# Side-chain chemistry at an antibody interface with a polymer-forming cytoskeletal protein

A surface that mixes aromatic side chains with charges of both signs sets a binder two problems: covering the nonpolar groups, and compensating the polar ones for any water they lose. The target here, a polymer-forming cytoskeletal protein from Verrucomicrobiota, presented such a surface to an antibody Fv. None of the designs was made or assayed, so all structures and binding effects are predictions.

Target sequence: MKSAEKMCLMPGCELRGEIFAKEDGWVGGRFFGTMVVSGRLVLSRSAEVQGILVAGSMDVELGARVQGMCFIGPQGITEWKRYRETRSSE

Starting design: VH: QVQLVQSGAEVKKPGASVKVSCKASGYNFLSSLIHWVRQAPGQGLEWMGTIVPGFDYTNYAQKFQGRVSMTRDTSTSTVYMELSSLRYEDTAVYYCARDKVDIIGDTVINTPSGDVYWGQGTLVTVSS VL: QSVLTQPASVSGSPGQSITISCTGTSSEVGNLNFVSWYQQHPGKAPKLMIYEVSKRPSGVSSRFSGSKSGNTASLTISGLQAEDEADYYCFSYTLLGDYVFGGGTKLTVL

This is the structural model for those sequences.
């Protein structure tokens, strides 16, 4: 029953906001904001991303455009939370 | 009908903590993003943080890191904001505000929406 | 904490149009279409007037419009009425992951 539980932002689509995905994610469109993917995030060649990307792992195809901060790895969410906590010092 | 009802006014001493509740009704609690916003007397609105009940995610303003905690209880459709180590300047009206989120499969999507509702506000007074 | 810059006050006469500005950095305003505008009457909770720069929620008068140019968002109120006298706040989600209010603008209707 666990077939299509991954997030998919298709080429030609644009999303501005926050995305919280509990499994994997795939991006072929344009995204602006914060994206938190618990599993594997794939940025395809047509992807354009600005903002914050948090993922368990990330594959970036040649041609993808990424601008901003990335918190990637098994501790990605933890590192994101720590960044937010420590930057509050000033 | 969507409604956010906050707990009543509180008077606290410096150094204490306060916990304000915000009970949601008339809507799917998990399809929500809740902001906590405060307003000191005669001052502007100040964003304190955001909780996403459907993903168990919190995001606190830098100013409040280490002093604020936001939690949820899905069984009562209630969110809480706790502010510790209170100071005189924490005297303010505290609001919860709900923005609609979309859920597609296991994914929570928060985009700007026109479906925003505010609680009535909770006055917290810090005095000796 | 970062604050979007708004004029402290603006004024106008009934029937006129006024514009309230909200200026931030490119990460706060320029590259994002998240800017919202809230109206607040004394003693009341804020009310959403504009979201996503220029969209009006259901039930908000078409006299209220929003726009953005560069790093400045603008709220325009046409056909000014006495009931429009209130405080107005811009609000935005930033690419740094924070939400931020403007300092607020007191609108006086003369």
């Amino acid at each position: 029953m666990k077939s299509a539980e991954k997030m998919c932002l298709m080429p030609g689509c644009e999303l501005r906001g926050e995305i919280f995905a509990k499994e994997d994610g795939w991006v072929g469109g344009r995204f602006f904001g914060t994206m938190v993917v618990s599993g594997r995030l794939v940025l395809s060649r047509s992807a354009e991303v600005q903002g914050i990307l948090v993922a368990g792992s990330m594959d970036v195809e040649l041609g993808a455009r990424v601008q901003g901060m990335c918190f990637i790895g098994p501790q990605g969410i933890t590192e994101w939370k720590r960044y937010r906590e420590t930057r509050s010092s000033e | 009908q969507v409604q956010l009802v906050q707990s009543g006014a509180e008077v606290k001493k410096p150094g204490a903590s306060v916990k304000v509740s915000c009970k949601a009704s008339g809507y799917n609690f998990l399809s929500s993003l809740i902001h906590w916003v405060r307003q000191a007397p005669g001052q502007g609105l100040e964003w304190m943080g955001t909780i996403v009940p459907g993903f168990d995610y919190t995001n606190y303003a830098q100013k409040f890191q280490g002093r604020v905690s936001m939690t949820r209880d899905t069984s009562t459709s209630t969110v809480y904001m706790e502010l510790s180590s209170l100071r005189y300047e924490d005297t303010a009206v505290y609001y919860c505000a709900r923005d609609k989120v979309d859920i597609i499969g296991d994914t929570v999507i928060n985009t700007p929406s026109g479906d925003v509702y505010w609680g009535q506000g909770t006055l917290v007074t810090v005095s000796s | 904490q970062s604050v979007l810059t708004q004029p402290a006050s603006v004024s106008g006469s009934p029937g006129q149009s006024i514009t309230i500005s909200c200026t931030g950095t490119s990460s706060e305003v320029g590259n994002l279409n998240f800017v919202s505008w809230y109206q607040q009457h004394p003693g009341k909770a804020p009310k959403l007037m504009i979201y996503e720069v220029s969209k009006r929620p259901s039930g908000v008068s078409s006299r209220f419009s929003g726009s953005k140019s560069g790093n400045t968002a603008s709220l325009t109120i046409s056909g000014l009425q006495a009931e429009d006298e209130a405080d107005y706040y811009c609000f935005s989600y930033t690419l740094l992951g924070d939400y931020v209010f403007g300092g607020g603008t007191k609108l006086t209707v003369l």

Numbering is sequential along each chain. Binder residues are labelled VH or VL, and unlabelled residues belong to the target. Each design was built on, and compared with, the best so far, termed the reference.

## VL F34H + Y93R + L95H

At the start, VL Phe34 lay against Arg16 and Gly17, and VL Leu95 against Gln50 and Gly51. VL Tyr93 contacted Glu18 and Gly33 and hydrogen-bonded to Thr34. Replacing all three gave a poorer predicted binder. VL Arg93 formed a salt bridge with Glu18, but VL His34 retained only Arg16 and VL His95 merely grazed Ile52. The ion pair apparently did not repay the lost packing.

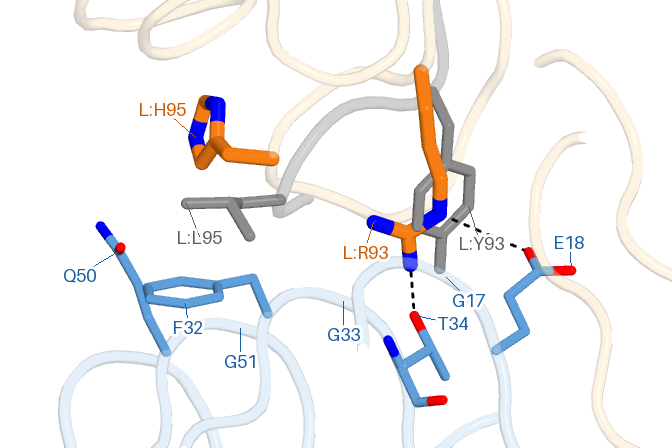
VL Y93R + L95H near Glu18, Thr34 and Gln50, with old side chains gray, new ones orange and target residues blue. The close-ups each come from a single predicted structure, whose polar contacts are dashed; the text counts only contacts that most of the models share.

## VH P112F

VH Pro112, in CDR-H3, had only marginal contact with Arg16. With phenylalanine in its place, the design ranked higher and became the reference. The ring rested on Gly17 and Glu18. Because glycine leaves a strand's backbone exposed, a flat aromatic face probably covered surface that proline could not reach.

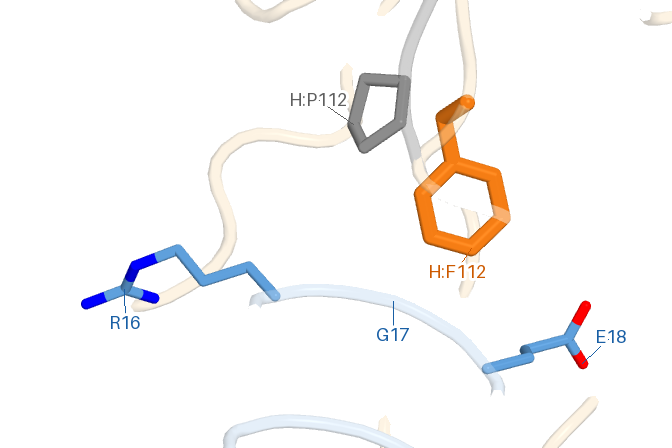
VH P112F beside Arg16, Gly17 and Glu18.

## VH G105Y + D106H

In the same loop, VH Gly105 had no stable partner, while VH Asp106 touched Lys22 near the like-charged Glu23. The double substitution ranked far lower. VH His106 kept Lys22 and hydrogen-bonded to Glu5, and VH Tyr105 brushed Ala4. These contacts did not explain the decline, although the loop may have needed glycine's conformational freedom.

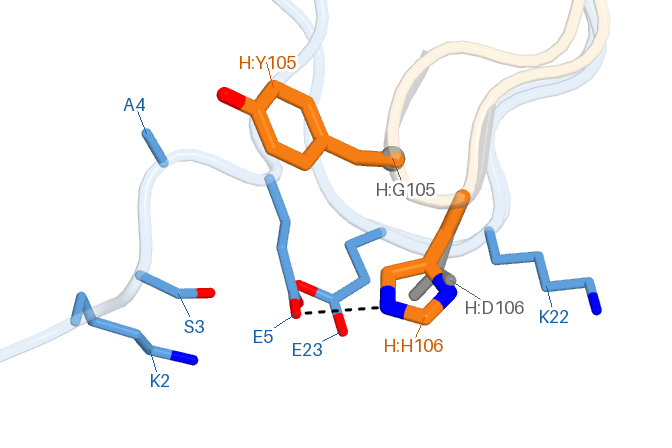
VH G105Y + D106H with Ala4, Glu5, Lys22 and Glu23.

## VH F112L + VL L96M + VL Y99F

VH Phe112 covered Gly17 and Glu18, the VL Leu96 backbone hydrogen-bonded to Arg84, and VL Tyr99 hydrogen-bonded to Glu18. Changing them together produced a far poorer predicted binder. It could not be placed reliably on the target, so no new contacts could be assigned. Loss of the VH ring may have contributed, but its effect was not isolated.

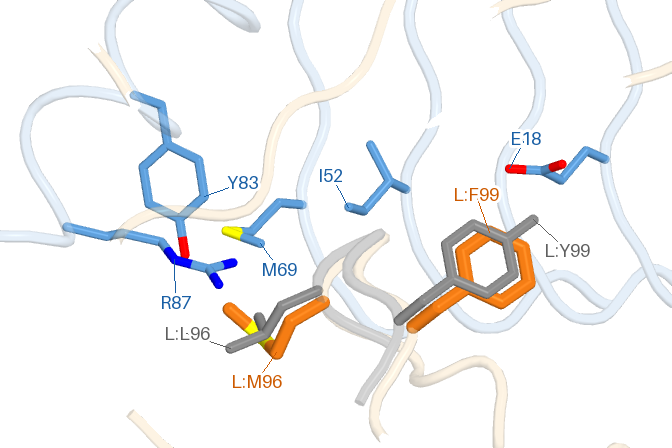
VL L96M + Y99F with Glu18, Tyr83 and Arg87.

## VH Y57F + VL F34S

VH Tyr57, in CDR-H2, sat against Phe20 and Trp80, while VL Phe34 touched Arg16, Gly17 and Phe32. This design ranked higher, and both substitutions were carried forward. VH Phe57 kept both aromatic partners, whereas VL Ser34 made no lasting contact. Removing a hydroxyl from a nonpolar patch was a plausible benefit, though neither substitution was examined alone.

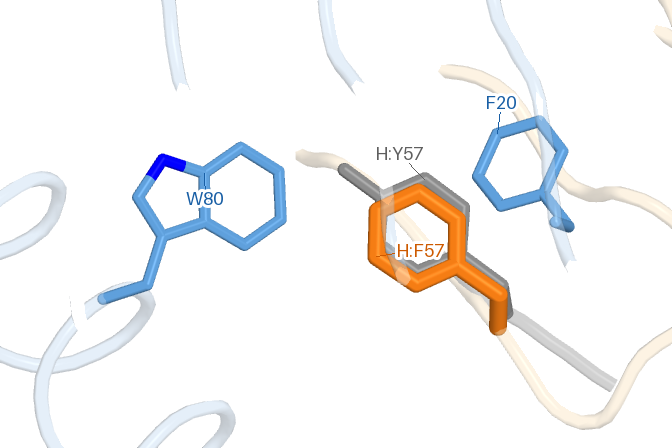
VH Y57F against Phe20 and Trp80.

## VH S31E + VL N33Y

VH Ser31 had no regular contact with the target, and VL Asn33 leaned on Arg16. Their substitution left the ranking essentially unchanged, and the reference stood. VH Glu31 remained unengaged. VL Tyr33 gained a backbone hydrogen bond to Arg16, but VL Asn31 lost its own and VL Leu32 left Phe32, suggesting an even exchange within CDR-L1.

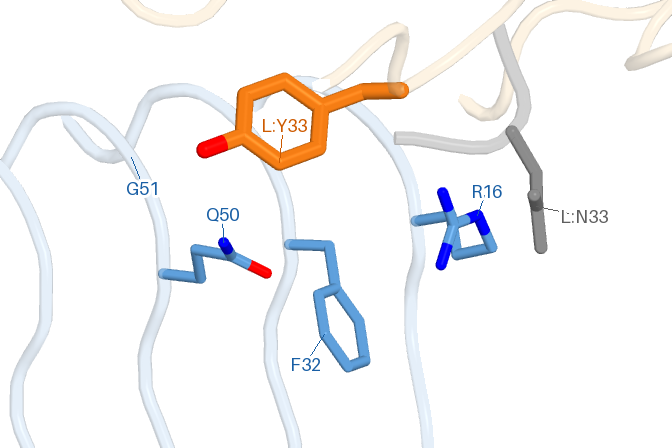
VL N33Y near Arg16 and Phe32, with the old binder superimposed on the new pose.

## VL Y93F

VL Tyr93 hydrogen-bonded to both the side chain and backbone of Thr34, with its ring against Glu18 and Gly33. The phenylalanine design ranked about level with the reference and was not retained. The ring contacts survived without the hydrogen bonds, implying that the hydroxyl added little net benefit, perhaps because its bonds only replaced those to water.

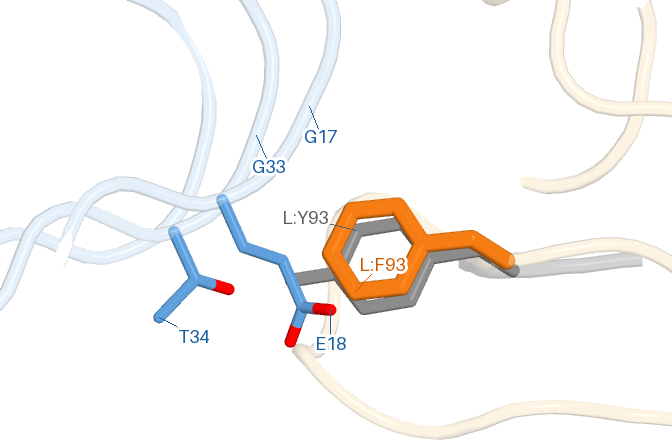
VL Y93F beside Glu18, Gly33 and Thr34.

## VL N31F + Y93D

The same tyrosine, with its contacts to Glu18, Gly33 and Thr34, was next replaced along with VL Asn31, a backbone partner of Arg16. A far poorer predicted binder resulted. VL Phe31 kept the backbone bond and reached Phe32, but VL Asp93 lay close to Glu18. The binder shifted, losing packing at Leu15, Arg16 and Gln50. Repulsion between the carboxylates was a likely contributor.

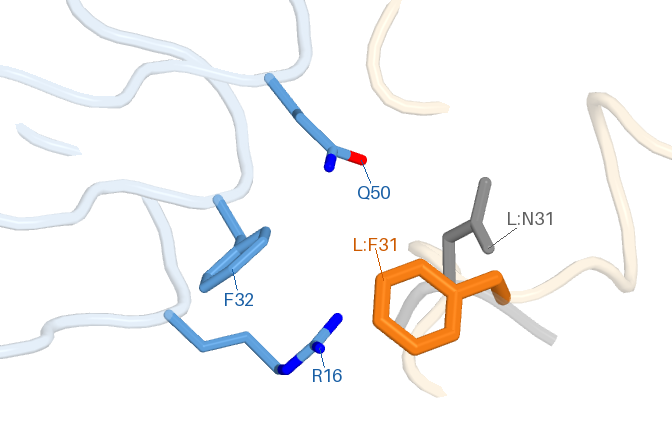
VL N31F with Arg16, Phe32 and Gln50.

## VL L32Y

VL Leu32 made a nonpolar contact with the target's Phe32. On changing it to tyrosine, the design ranked lower. The new ring touched both Phe32 and Gln50, and VH Ile109 reached Leu15, but VL Asn31 lost its backbone bond to Arg16. The bulkier residue may have displaced CDR-L1 at a cost that exceeded the added packing.

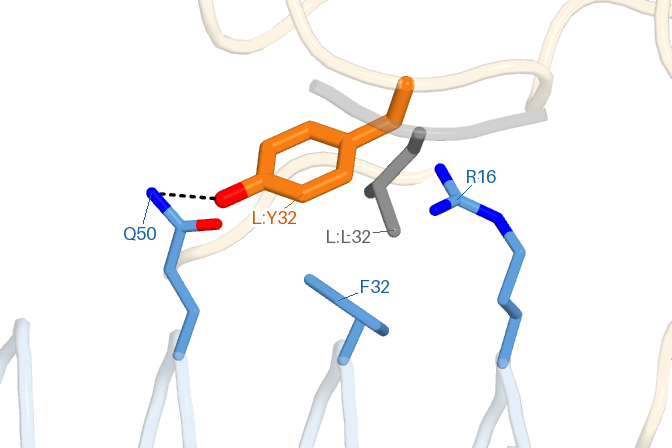
VL L32Y near Arg16, Phe32 and Gln50.

## VL G97Y

VL Gly97, in CDR-L3, lay just within reach of Thr34, Ile52 and Arg84. Tyrosine here made a poorer predicted binder. It hydrogen-bonded to Glu18 and met Phe20 and Trp80, yet VH Tyr60 lost its backbone bond to Arg84, and VL contacts with Phe32 and Gly33 disappeared. Despite gains at Lys81 and Tyr83, the ring seemed to fit only by disturbing the surrounding interface.

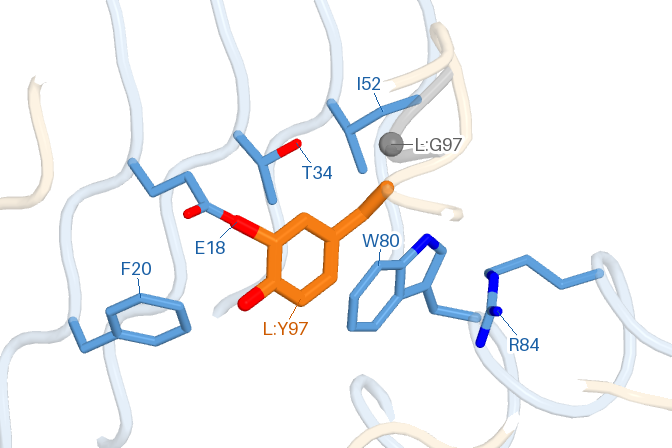
VL G97Y among Glu18, Phe20 and Trp80.

## VH F112Q

VH Phe112, which rested on Gly17 in the current reference, was exchanged for glutamine. The design ranked lower. VH Gln112 found no stable partner, and new contacts elsewhere did not compensate. Together with the earlier comparison against proline, this single substitution suggested that the aromatic face itself was useful.

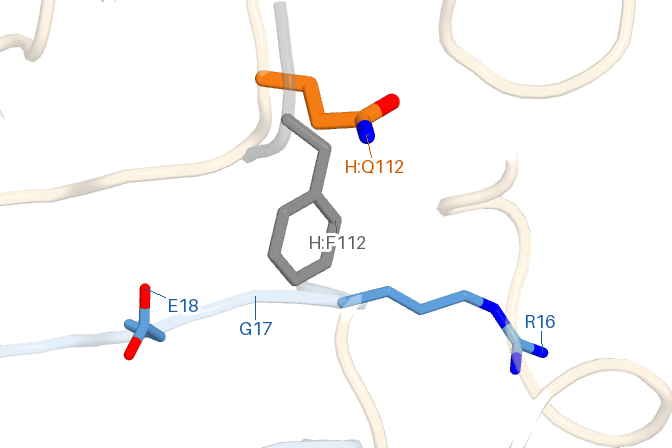
VH F112Q beside Arg16, Gly17 and Glu18.

## VH D99R + VL N33Y + VL S34F

Neither VH Asp99 nor VL Ser34 consistently touched the target, while VL Asn33 contacted Arg16. The triple substitution yielded a better predicted binder, which became the reference. VL Tyr33 met Phe32, and the restored VL Phe34 covered Arg16, Gly17 and Phe32. Backbone bonds appeared at Trp80 and Lys81, while one to Arg16 was lost.

The adjacent rings may have cooperated, since the earlier design with VL Tyr33 beside serine had brought no gain. VH Arg99 remained out of contact, but an indirect effect of its reversed charge could not be excluded.

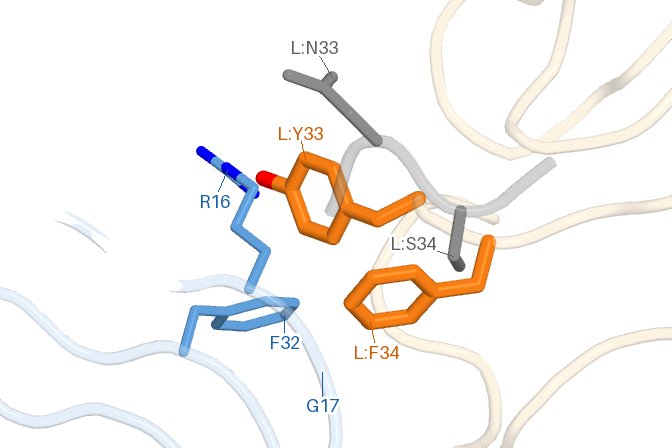
VL N33Y + S34F with Arg16, Gly17 and Phe32.

## VH N110H + VL Y93T + VL G97E

VH Asn110 held Glu18 through backbone and side-chain hydrogen bonds. VL Tyr93 engaged Glu18 and Thr34, both of which VL Gly97 only skimmed. This design ranked far below the reference. VH His110 preserved both bonds, but VL Thr93 scarcely reached Glu18. VL Glu97 contacted Thr34 and Trp80 while bringing negative charge near Glu18. Once more, ring loss combined with repulsion offered a likely explanation.

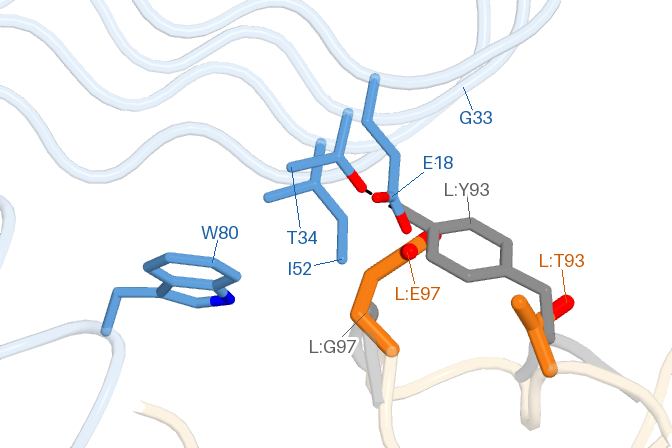
VL Y93T + G97E near Glu18, Thr34 and Trp80.

## VL Y33L + Y99N

VL Tyr33 lay against Phe32, and VL Tyr99 hydrogen-bonded to Glu18. Predicted binding changed little when both were replaced, and the reference was kept. VL Leu33 only grazed Arg16, and VL Asn99 had no persistent contact. Neither tyrosine therefore appeared essential, which cautioned against crediting VL Tyr33 with the earlier gain.

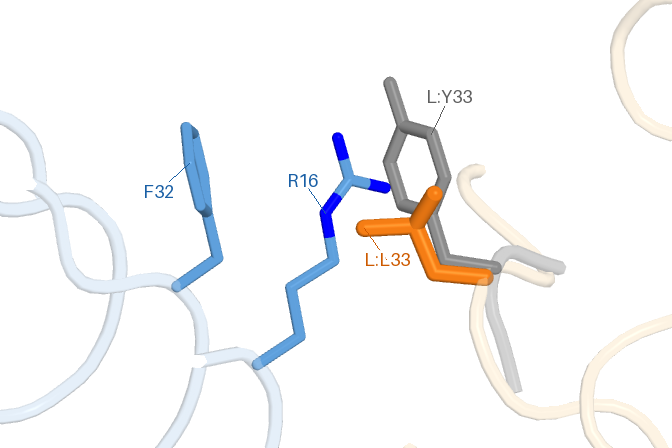
VL Y33L near Arg16 and Phe32.

## VH T107I + VL Y99R

VH Thr107 touched Met7 and Ala21, while VL Tyr99 again supplied its bond to Glu18. The substituted design ranked much the same and was set aside. VH Ile107 contacted Glu5 and Met7, and VL Arg99 formed a salt bridge with Glu18, but VH Gly54 lost a backbone bond to Lys22. The cost of desolvating the ion pair may have cancelled its attraction.

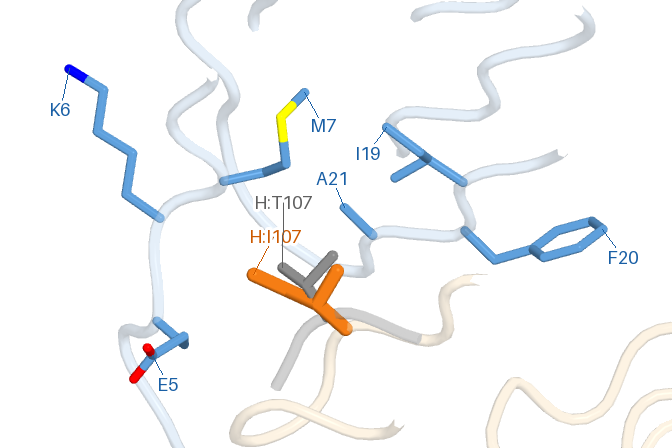
VH T107I with Glu5, Met7 and Ala21.

## VL Y33K + Y93R + L95G

Before substitution, VL Tyr33 contacted Phe32, VL Tyr93 engaged Glu18 and Thr34, and VL Leu95 brushed Ile52. The result was a comparable predicted binder that did not displace the reference. VL Arg93 paired with Glu18, touched Gly33 and hydrogen-bonded to Thr34, reproducing more of tyrosine's role than in the first design. This may have offset placing VL Lys33 near the positive Arg16 and losing two polar links to Arg84. VL Gly95 made only glancing contacts.

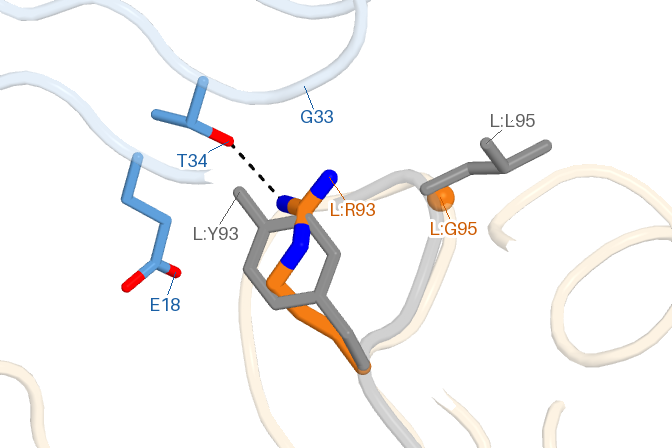
VL Y93R + L95G with Glu18, Gly33 and Thr34.

## VH F55L + T107S

VH Phe55 spanned Phe20, Ala21, Lys22 and Val36, while VH Thr107 covered Met7 and Ala21. With both made smaller, the design ranked far lower. VH Leu55 retained only Phe20 and Lys22, VH Ser107 only Ala21, and VH Gly54 lost its bond to Lys22. Reduced nonpolar coverage was the probable cause, although the two contributions could not be separated.

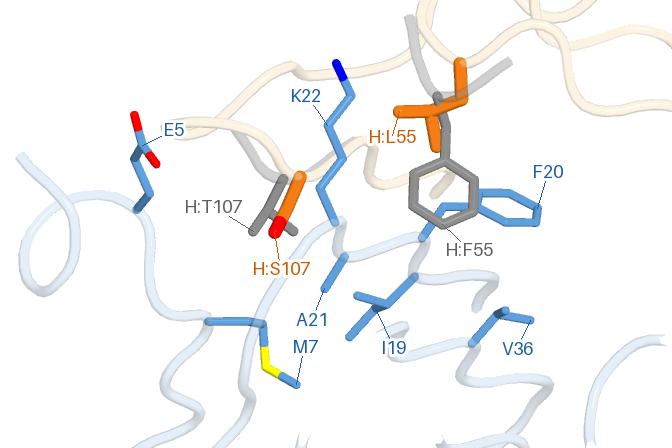
VH F55L + T107S among Met7, Phe20, Ala21, Lys22 and Val36.

## The final design and the requirements of the site

The best design carried VH Y57F + D99R + P112F and VL N33Y, with VL Phe34 restored. It was a far better predicted binder than the start, and its interface was modelled with confidence.

Final design: VH: QVQLVQSGAEVKKPGASVKVSCKASGYNFLSSLIHWVRQAPGQGLEWMGTIVPGFDFTNYAQKFQGRVSMTRDTSTSTVYMELSSLRYEDTAVYYCARRKVDIIGDTVINTFSGDVYWGQGTLVTVSS VL: QSVLTQPASVSGSPGQSITISCTGTSSEVGNLYFVSWYQQHPGKAPKLMIYEVSKRPSGVSSRFSGSKSGNTASLTISGLQAEDEADYYCFSYTLLGDYVFGGGTKLTVL

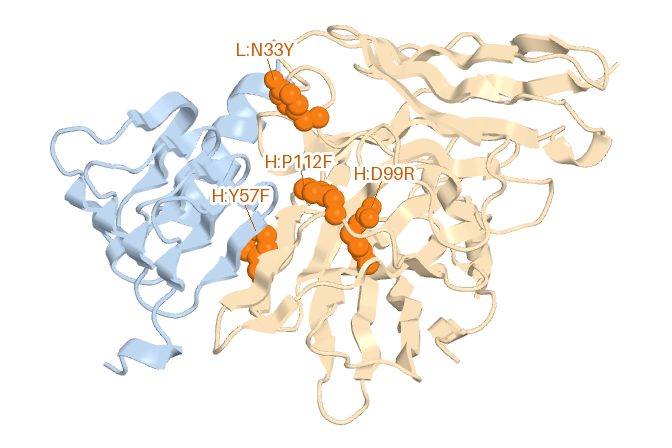
The final complex, with the target pale blue, the binder pale orange and side chains differing from the start as orange spheres.

The modelled interface centred on the target segment from Arg16 to Lys22, where VH Val108 and VH Asn110 paired backbone to backbone with Phe20 and Glu18. Around it, the predictions favored aromatic coverage, most clearly from VH Phe112 over Gly17. Combined substitutions gave less direct support to VH Phe55 across Phe20 and Val36, and to VH Phe57 against Phe20 and Trp80. VL Phe34 covered Arg16 and Phe32, although one design improved without it. On the helical side, VH Asn59, VH Tyr60 and VL Asp98 supplied polar links to Arg84.

At VL position 93, the predictions favored a large side chain lying along Glu18: tyrosine, phenylalanine or, in one context, arginine. VL positions 33 and 99 were more permissive. Designs ranked lower when they placed acids near Glu18, shrank VH residues 55 and 107 together, enlarged VL Leu32, or replaced VL Gly97 or, as part of a pair, VH Gly105. Overall, the predictions favored nonpolar packing that fitted the existing loops over additional hydrogen bonds or salt bridges.